The target is a YbjN domain-containing protein from Corynebacterium.

Target sequence: MAWFFNKKERPTAGPQLYPVTCEAVVSAIRAKGGDVHIDDAGFATTDVDGISVIIADSDNCVMLSVLTTADARIDDSPCDADRWVTAFNVNCIGPVMFTTTQPIDGHNATIVHADYRILGSPFALTEEQLTAEVVFGVNAVTEAIRGYIEGFDVGQSPWD

Starting minibinder sequence: MKEYVYSLKKKAEEASSPEEKISILREAVKNTRESKDISPEILFLITFIFRLNFSPEELAEAYS

Predicted complex (target, then binder):
Amino acid sequence: MAWFFNKKERPTAGPQLYPVTCEAVVSAIRAKGGDVHIDDAGFATTDVDGISVIIADSDNCVMLSVLTTADARIDDSPCDADRWVTAFNVNCIGPVMFTTTQPIDGHNATIVHADYRILGSPFALTEEQLTAEVVFGVNAVTEAIRGYIEGFDVGQSPWD
Amino acid sequence: MKEYVYSLKKKAEEASSPEEKISILREAVKNTRESKDISPEILFLITFIFRLNFSPEELAEAYS
Repeated sequence: MAWFFNKKERPTAGPQLYPVTCEAVVSAIRAKGGDVHIDDAGFATTDVDGISVIIADSDNCVMLSVLTTADARIDDSPCDADRWVTAFNVNCIGPVMFTTTQPIDGHNATIVHADYRILGSPFALTEEQLTAEVVFGVNAVTEAIRGYIEGFDVGQSPWD
Repeated sequence: MKEYVYSLKKKAEEASSPEEKISILREAVKNTRESKDISPEILFLITFIFRLNFSPEELAEAYS
């Protein structure tokens, strides 16, 4: 009799497994009260306090990605963004941060990225597991980018 | 400019040969370099398309 009650994995009302796709991630966000917009290019986005998170399928993953410009670094100086994202990656478990260069309007713009990848097809999760991954991932990328923006824009050394 | 981004996404995803990929990428880099008043939203979408569809080596070559 007690063996059923001794297991944390006692059957719940039919555990449903969801393939991890962009549509499943979008549904999880909406179930949590988030708004998701599909833009004209077919990218799904959700806004968190003014930060746009891109949601897209990539072969074996669903990517959650936030991008911003390193706007003070366009003017031929070495970009402090590279040092900041390196320090982030060394000191934080969180999302992966990195920079890319995008040529635009005769300049090279430095773009700062924060990425979180959820293992996708053919991987499947329960609704609870998928929601936990999505909530963690959205918070991770938005917090990372917000930290960059706030740290980059503050301009004051903690020792000054 | 959003119509351009959609077309670029489709072309990049459907490219079947290295020569076709390089041609698409070089045209996209040229268009981005020559664009004026490109919004941050559009810039980020183009950047994201580049990341998903082209290797770092291909990107470095096209940027040179």

All structures and effects described here come from a prediction model, not from measurement, and real binding may differ.

The first mutant carries Thr32→Leu in the binder's second helix, and the calculation favors it. Threonine rests against target Ile104, whereas leucine only grazes the stretch from Gln102 to Asp105, and hydrogen bonds to the backbones of target Gly106 and Thr101 disappear elsewhere. The contacts therefore do not explain the gain. One possibility is that leucine suits a helix better than threonine, which branches at its β-carbon. This mutant becomes the current lead.

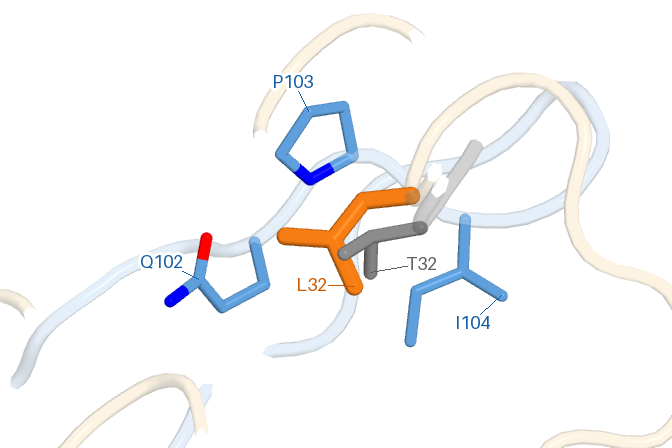
Thr32→Leu beside target Gln102, Pro103 and Ile104, with the old side chain in gray, the new one in orange and target residues in blue. The close-ups each come from a single predicted structure, whose polar contacts are dashed; the text counts only contacts that most of the models share.

Leu32→Ile has a negative predicted effect. Isoleucine makes similarly faint contact with target Gln102, Pro103 and Ile104, but binder Ile38 and Leu43 lose their hold on Ile104, and binder Arg33 loses its backbone hydrogen bond to target Asp105. Since the two isomers differ in shape alone, restoring the β-branch may disturb how this region is seated. Leucine stays.

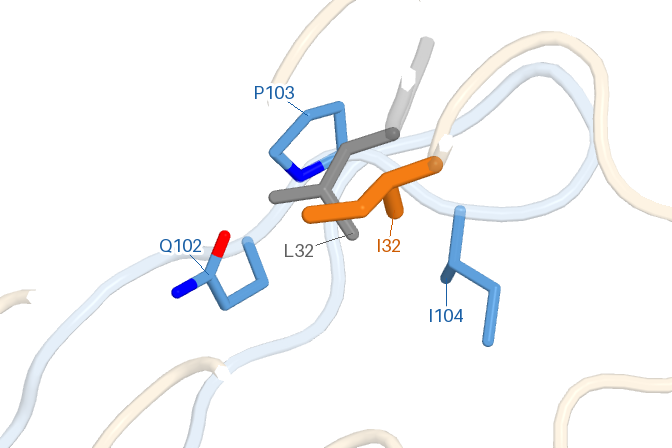
Leu32→Ile near target Gln102, Pro103 and Ile104.

The combination of Lys2→Tyr, Thr47→Asn and Ile49→Trp is strongly disfavored by the calculation, which finds no reliable placement for the binder. In the current lead, Lys2 forms a salt bridge with target Asp40. On the third helix, Thr47 lies against target Leu67 and Ile111 while hydrogen-bonding to Gln102, and Ile49 touches target Phe43. Lost charge, altered polarity or added bulk could each be responsible, and none of the replacements is kept.

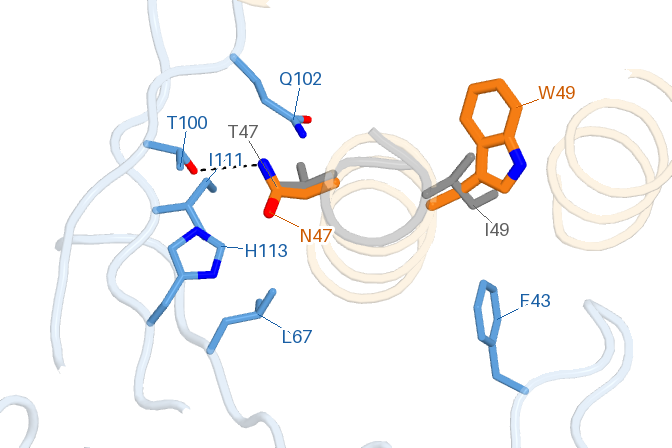
Thr47→Asn and Ile49→Trp with target Phe43, Leu67, Thr100, Gln102, Ile111 and His113.

Making Ile38→Val, Leu43→Phe and Phe44→Tyr together is predicted to be damaging. Valine still reaches target Ile104 from the binder's loop, and the new phenylalanine keeps the leucine's partners while adding target Ala109. Tyrosine hydrogen-bonds to target Thr69 but gives up Ile111, and binder Thr47 loses its bond to target Gln102. The new interactions apparently do not repay the losses, although no single replacement can be blamed. The current lead stands.

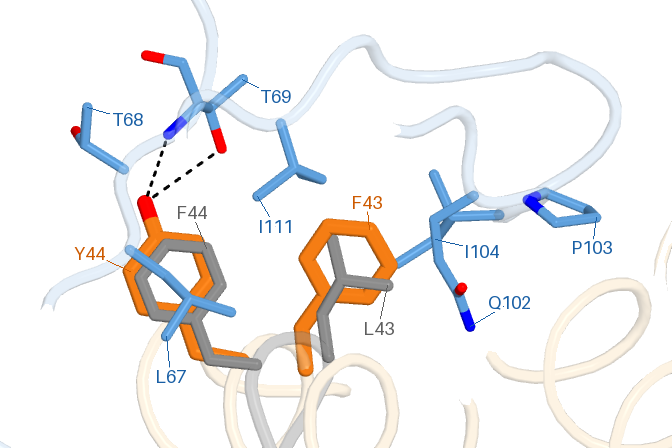
Phe44→Tyr and Leu43→Phe among target Leu67, Thr68, Thr69, Gln102, Ile104 and Ile111.

The next mutant combines Lys9→Phe, Arg33→Tyr and Phe44→Tyr, and its predicted effect is negative. Lys9 lies across target Ala41 and Phe43, where phenylalanine finds no lasting contact. Tyr33 keeps target Pro103 and extends to Gly106 and His107, trading arginine's backbone bonds for bonds to Gly106. Tyr44 moves toward target Ser52 and the Leu67 backbone, leaving Thr68, Thr69 and Ile111. The bond from binder Thr47 to target Gln102 is again missing. Both mutants containing Tyr44 share that loss, which makes tyrosine suspect without isolating it. The set is discarded.

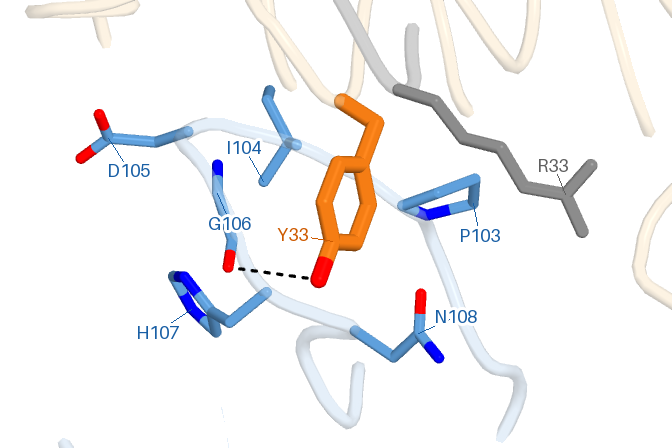
Arg33→Tyr beside the target segment from Pro103 to Asn108.

Thr47→Ile alone is disfavored by the calculation. Isoleucine retains target Leu67 and Ile111 and touches Gln102, but it has no hydroxyl to bond with the glutamine. Binder Leu43 and Phe50 also lose contact with Gln102. Threonine is retained, and probably suits this site because it offers a methyl group to the nonpolar neighbors and a hydroxyl to the polar one.

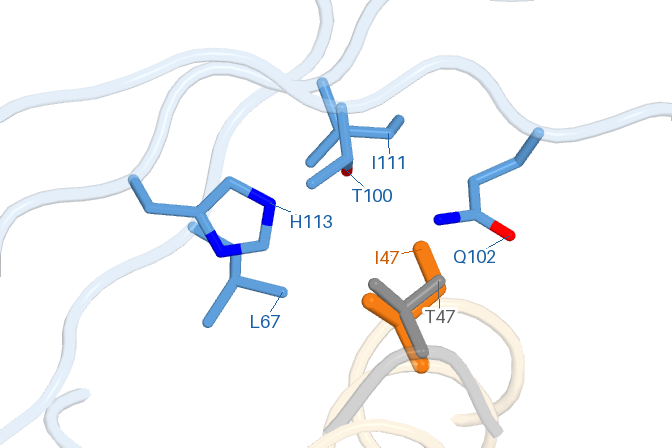
Thr47→Ile with target Leu67, Thr100, Gln102, Ile111 and His113.

Phe48→Met, in the binder's third helix, is predicted to be advantageous. The ring sits against the target's strands, touching Phe43, Ile54, Ala56, Met63 and Ser65. Methionine keeps Phe43, Ile54 and Ser65, and exchanges the others for Leu67. A flexible hydrophobic chain may follow this largely nonpolar surface more comfortably than a rigid ring does. Met48 joins Leu32 in the current lead.

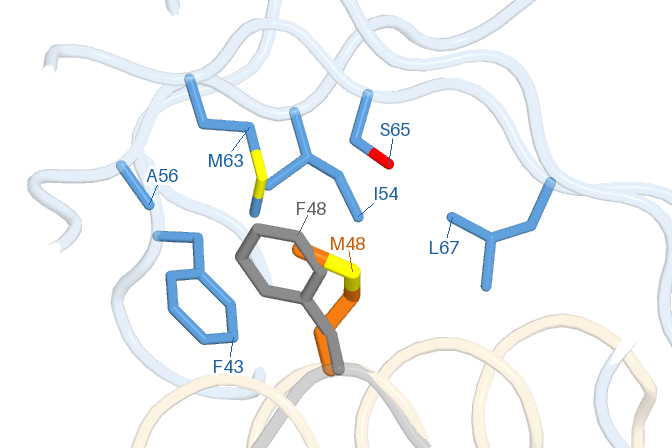
Phe48→Met against target Phe43, Ile54, Ala56, Met63, Ser65 and Leu67.

With Met48→Asp, the predicted effect is strongly negative. Aspartate holds none of methionine's contacts and the binder shifts on the target, its first helix losing packing against target Asp40, Ala41 and Phe43. A short, charged side chain is presumably unable to cover the hydrophobic patch and costly to remove from water. Methionine remains.

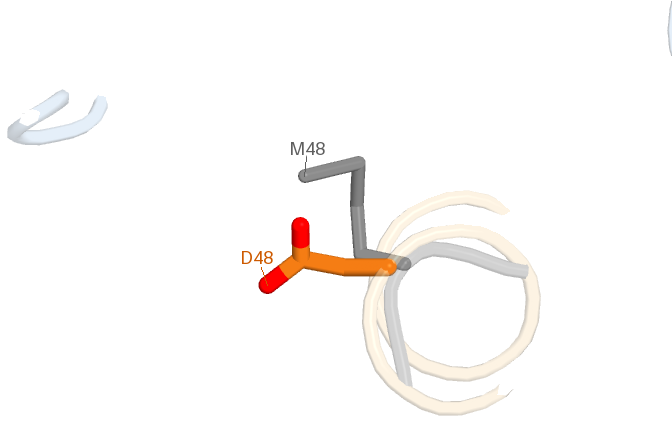
Met48→Asp, with the previous binder superimposed on the new pose and no target residue near enough to draw.

A mutant bearing Leu32→Ile, Glu41→Gln and Leu52→Phe is heavily disfavored. Glutamine removes a negative charge close to target Asp40, which should be helpful in principle, but it makes no stable contact. Phe52 keeps target Phe43 and Met63 and swaps Ser58 for Ala56, while binder Phe44 slides from target Thr68 and Thr69 toward Ser52 and Ile54. Ile32 now packs against target Pro103 and Ile104, yet binder Arg33 again loses its backbone bond to Asp105. Isoleucine was unfavorable alone and may contribute here, but the shares cannot be separated. All three are dropped.

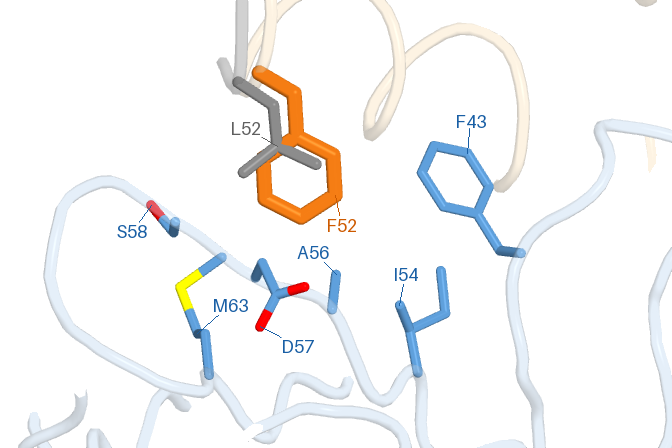
Leu52→Phe near target Phe43, Ile54, Ala56, Asp57, Ser58 and Met63.

Ile38→Val, Ile49→Val and Leu52→Asn are together predicted to be severely damaging. Val38 maintains contact with target Ile104, but Val49 no longer reaches target Phe43, and Asn52 abandons Phe43, Ser58 and Met63. The binder changes position and its first helix loses packing on target Asp40 and Ala41. Withdrawing hydrophobic cover from around Phe43 is a plausible cause, so far as a triple mutant can show. The current lead is unchanged.

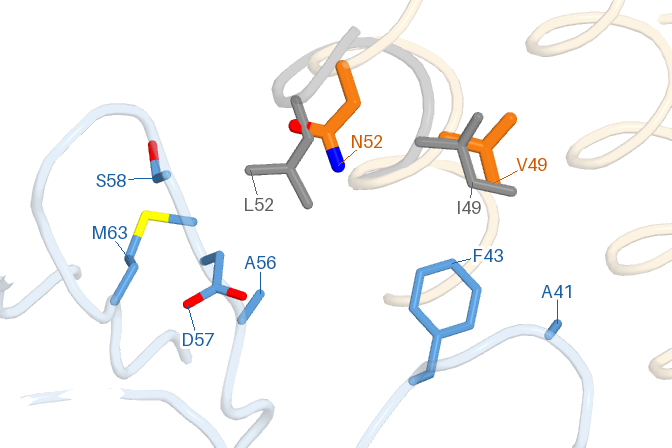
Leu52→Asn and Ile49→Val with target Ala41, Phe43, Ala56, Asp57, Ser58 and Met63.

Lys2→Phe is predicted to be tolerated, with essentially no change. Both side chains lie against target Asp40, and elsewhere binder Leu45 loses contact with target Ala41. A positive charge seems dispensable here, which suggests that its loss was not the main trouble in the earlier mutant containing Tyr2. With nothing gained, lysine stays.

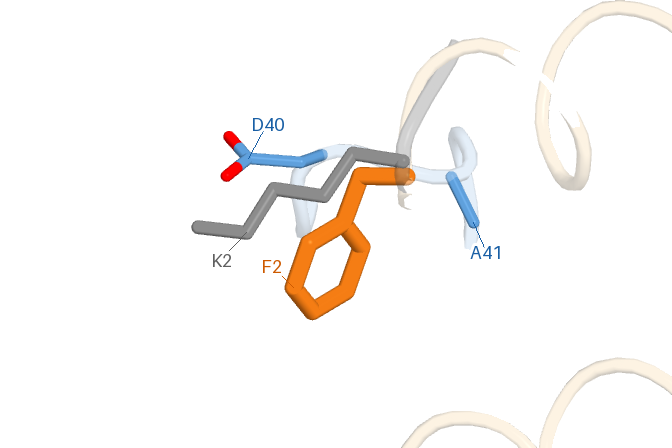
Lys2→Phe beside target Asp40 and Ala41.

The calculation disfavors Lys36→Leu, in the loop after the binder's second helix. Either residue merely brushes target Asp105, so direct contacts offer no explanation. Lysine may provide a longer-range attraction to the aspartate, or simply suit a solvent-facing loop better. It is kept.

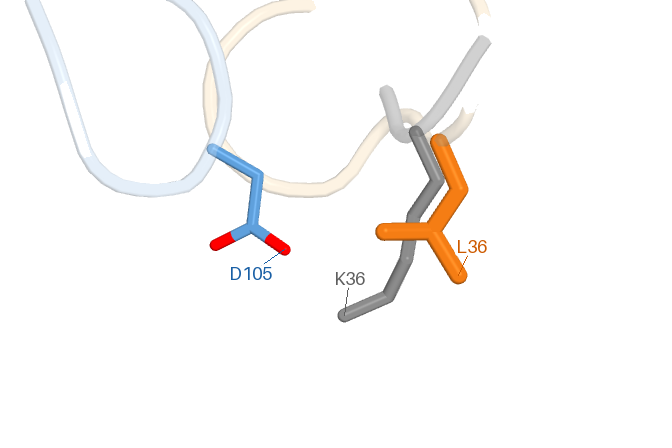
Lys36→Leu near target Asp105.

Leu32→Val has a large negative predicted effect. Valine only skims target Pro103 and Asp105, and binder Arg33 loses its backbone bond to Asp105. Farther away, binder Lys2 and Val5 lose their packing on target Asp40 and Ala41. Threonine, isoleucine and valine have now all fared worse than leucine, and all are β-branched, which points to an effect on helix geometry. Leucine is retained.

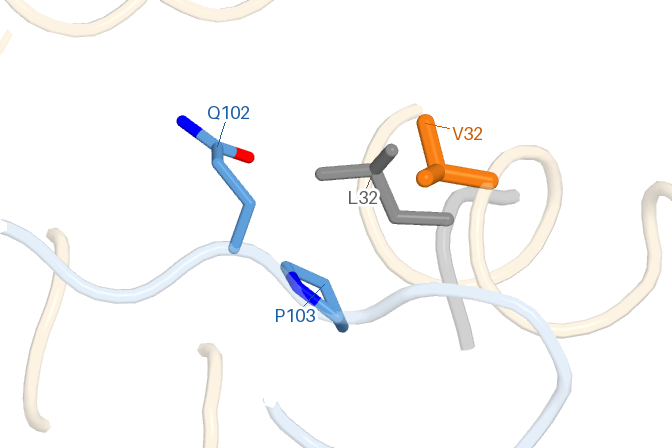
Leu32→Val near target Gln102 and Pro103.

Thr47→Ala is predicted to be damaging. Alanine touches target Gln102 but cannot hydrogen-bond to it, and it falls short of Leu67 and Ile111. The bonds from binder Arg51 to target Ser65 and from binder Tyr63 to target Gln102 also vanish. With both a larger and a smaller nonpolar residue disfavored, threonine's modest size and hydroxyl appear to be the useful combination, and it remains in the current lead.

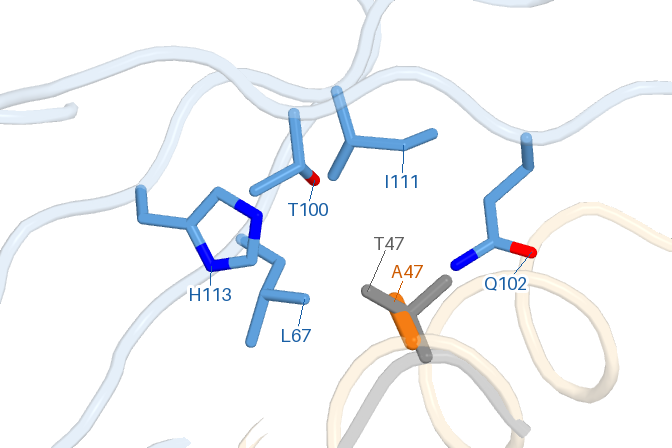
Thr47→Ala with target Leu67, Thr100, Gln102, Ile111 and His113.

For Leu32→Ser, the predicted effect is neutral. The backbone bond to target Asp105 passes from binder Arg33 to Ser32, and binder Val29 comes to rest on target Pro103. That a small polar residue can match leucine argues against a need for hydrophobic bulk here. Serine also lacks a β-branch, consistent with the earlier inference. It offers no improvement, so Leu32 is carried forward.

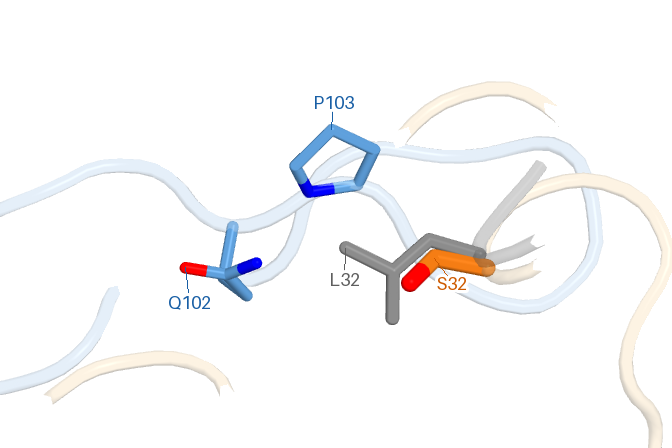
Leu32→Ser near target Gln102 and Pro103.

Leu43→Glu in the binder's third helix is disfavored by the calculation. Glutamate gains a salt bridge to target Arg73 and still touches Ile104 and Ile111, but it leaves Gln102. Binder Ile38 also loses target Ile104, and binder Phe44 loses Thr69. The ion pair probably cannot compensate for placing a charge within a hydrophobic cluster. Leucine stays.

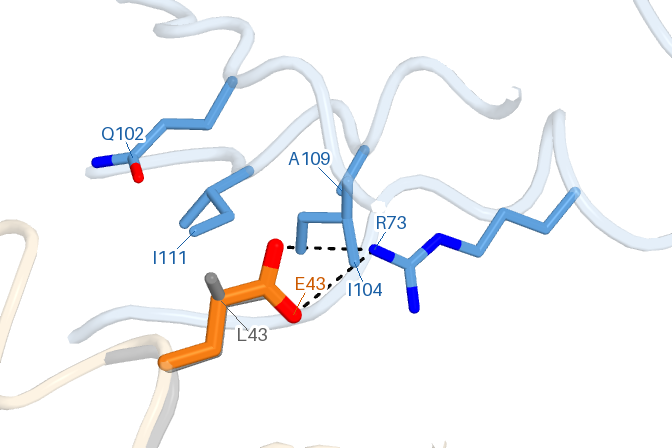
Leu43→Glu among target Arg73, Gln102, Ile104, Ala109 and Ile111.

Tyr6→Lys, Pro40→Gln and Phe44→Val together have a positive predicted effect. On the first helix, tyrosine's contact with target Gly42 gives way to lysine packing on Asp40 and Ala41, bringing a positive charge toward an acidic loop. At the start of the third helix, proline has no persistent partner, whereas glutamine hydrogen-bonds to target Thr68 and Thr69. Val44 keeps target Leu67 and Thr68 while releasing Thr69 and Ile111, and binder Met48 exchanges target Ser65 for Met63. The smaller valine may leave room for glutamine to approach Thr69, but the credit belongs to the set. All three enter the current lead.

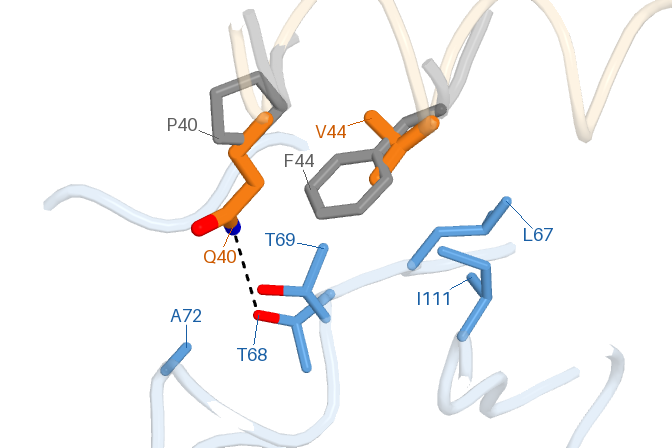
Phe44→Val and Pro40→Gln beside target Leu67, Thr68, Thr69, Ala72 and Ile111.

Ser35→Arg leaves the prediction about where it was. This loop serine makes only glancing contact with target Asp105, and arginine settles on no partner. Binder Lys36 gains a salt bridge to Asp105 as binder Arg33 loses its backbone bond to the same residue, and these changes may offset each other. The replacement is not adopted.

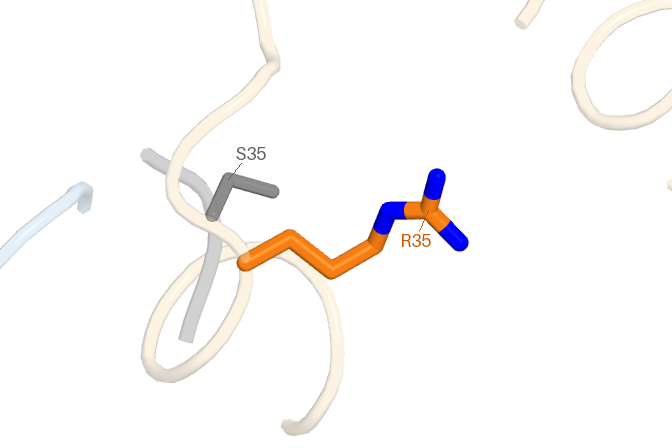
Ser35→Arg, with no target residue near enough to draw.

The best design overall thus carries Tyr6→Lys, Thr32→Leu, Pro40→Gln, Phe44→Val and Phe48→Met. The calculation favors it over the starting binder by a wide margin and models its interface with confidence.

Final sequence: MKEYVKSLKKKAEEASSPEEKISILREAVKNLRESKDISQEILVLITMIFRLNFSPEELAEAYS

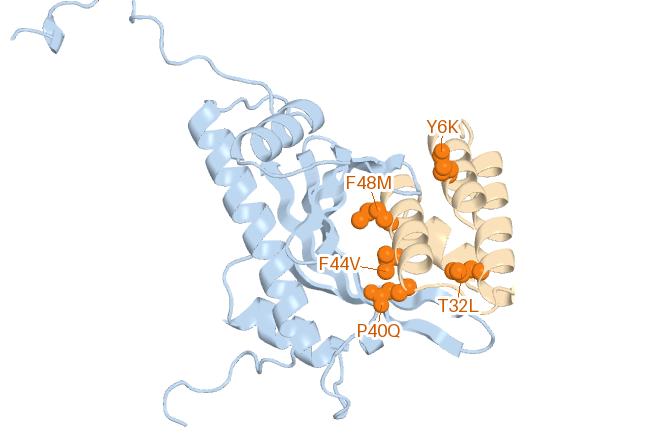
The whole final complex, with the target in pale blue, the binder in pale orange and side chains that differ from the start as orange spheres.

Against this target, the predictions favor a binder whose third helix lays hydrophobic side chains along the strands, with polar groups placed at specific partners. Binder position 48 does best with methionine against target Phe43, Ile54, Met63 and Leu67, supported by Ile49 and Leu52 on Phe43. Binder Leu43 and Ile38 cover target Ile104, and position 47 prefers threonine, which both packs and bonds to target Gln102. Binder Gln40, bonding to target Thr68 and Thr69, is favored in company with Val44 and Lys6. Binder Arg51 pairs with target Asp115 and bonds to Ser65 and His113, while binder Phe50 and Tyr63 meet Gln102, although these three were never varied.

At the edges, the predictions favor leucine or serine at binder position 32 and lysine over leucine at 36, and they allow some freedom at 2 and 35. They weigh against β-branching at 32, acidic residues at 43 or 48, purely nonpolar substitutes at 47, and combinations that uncover target Phe43.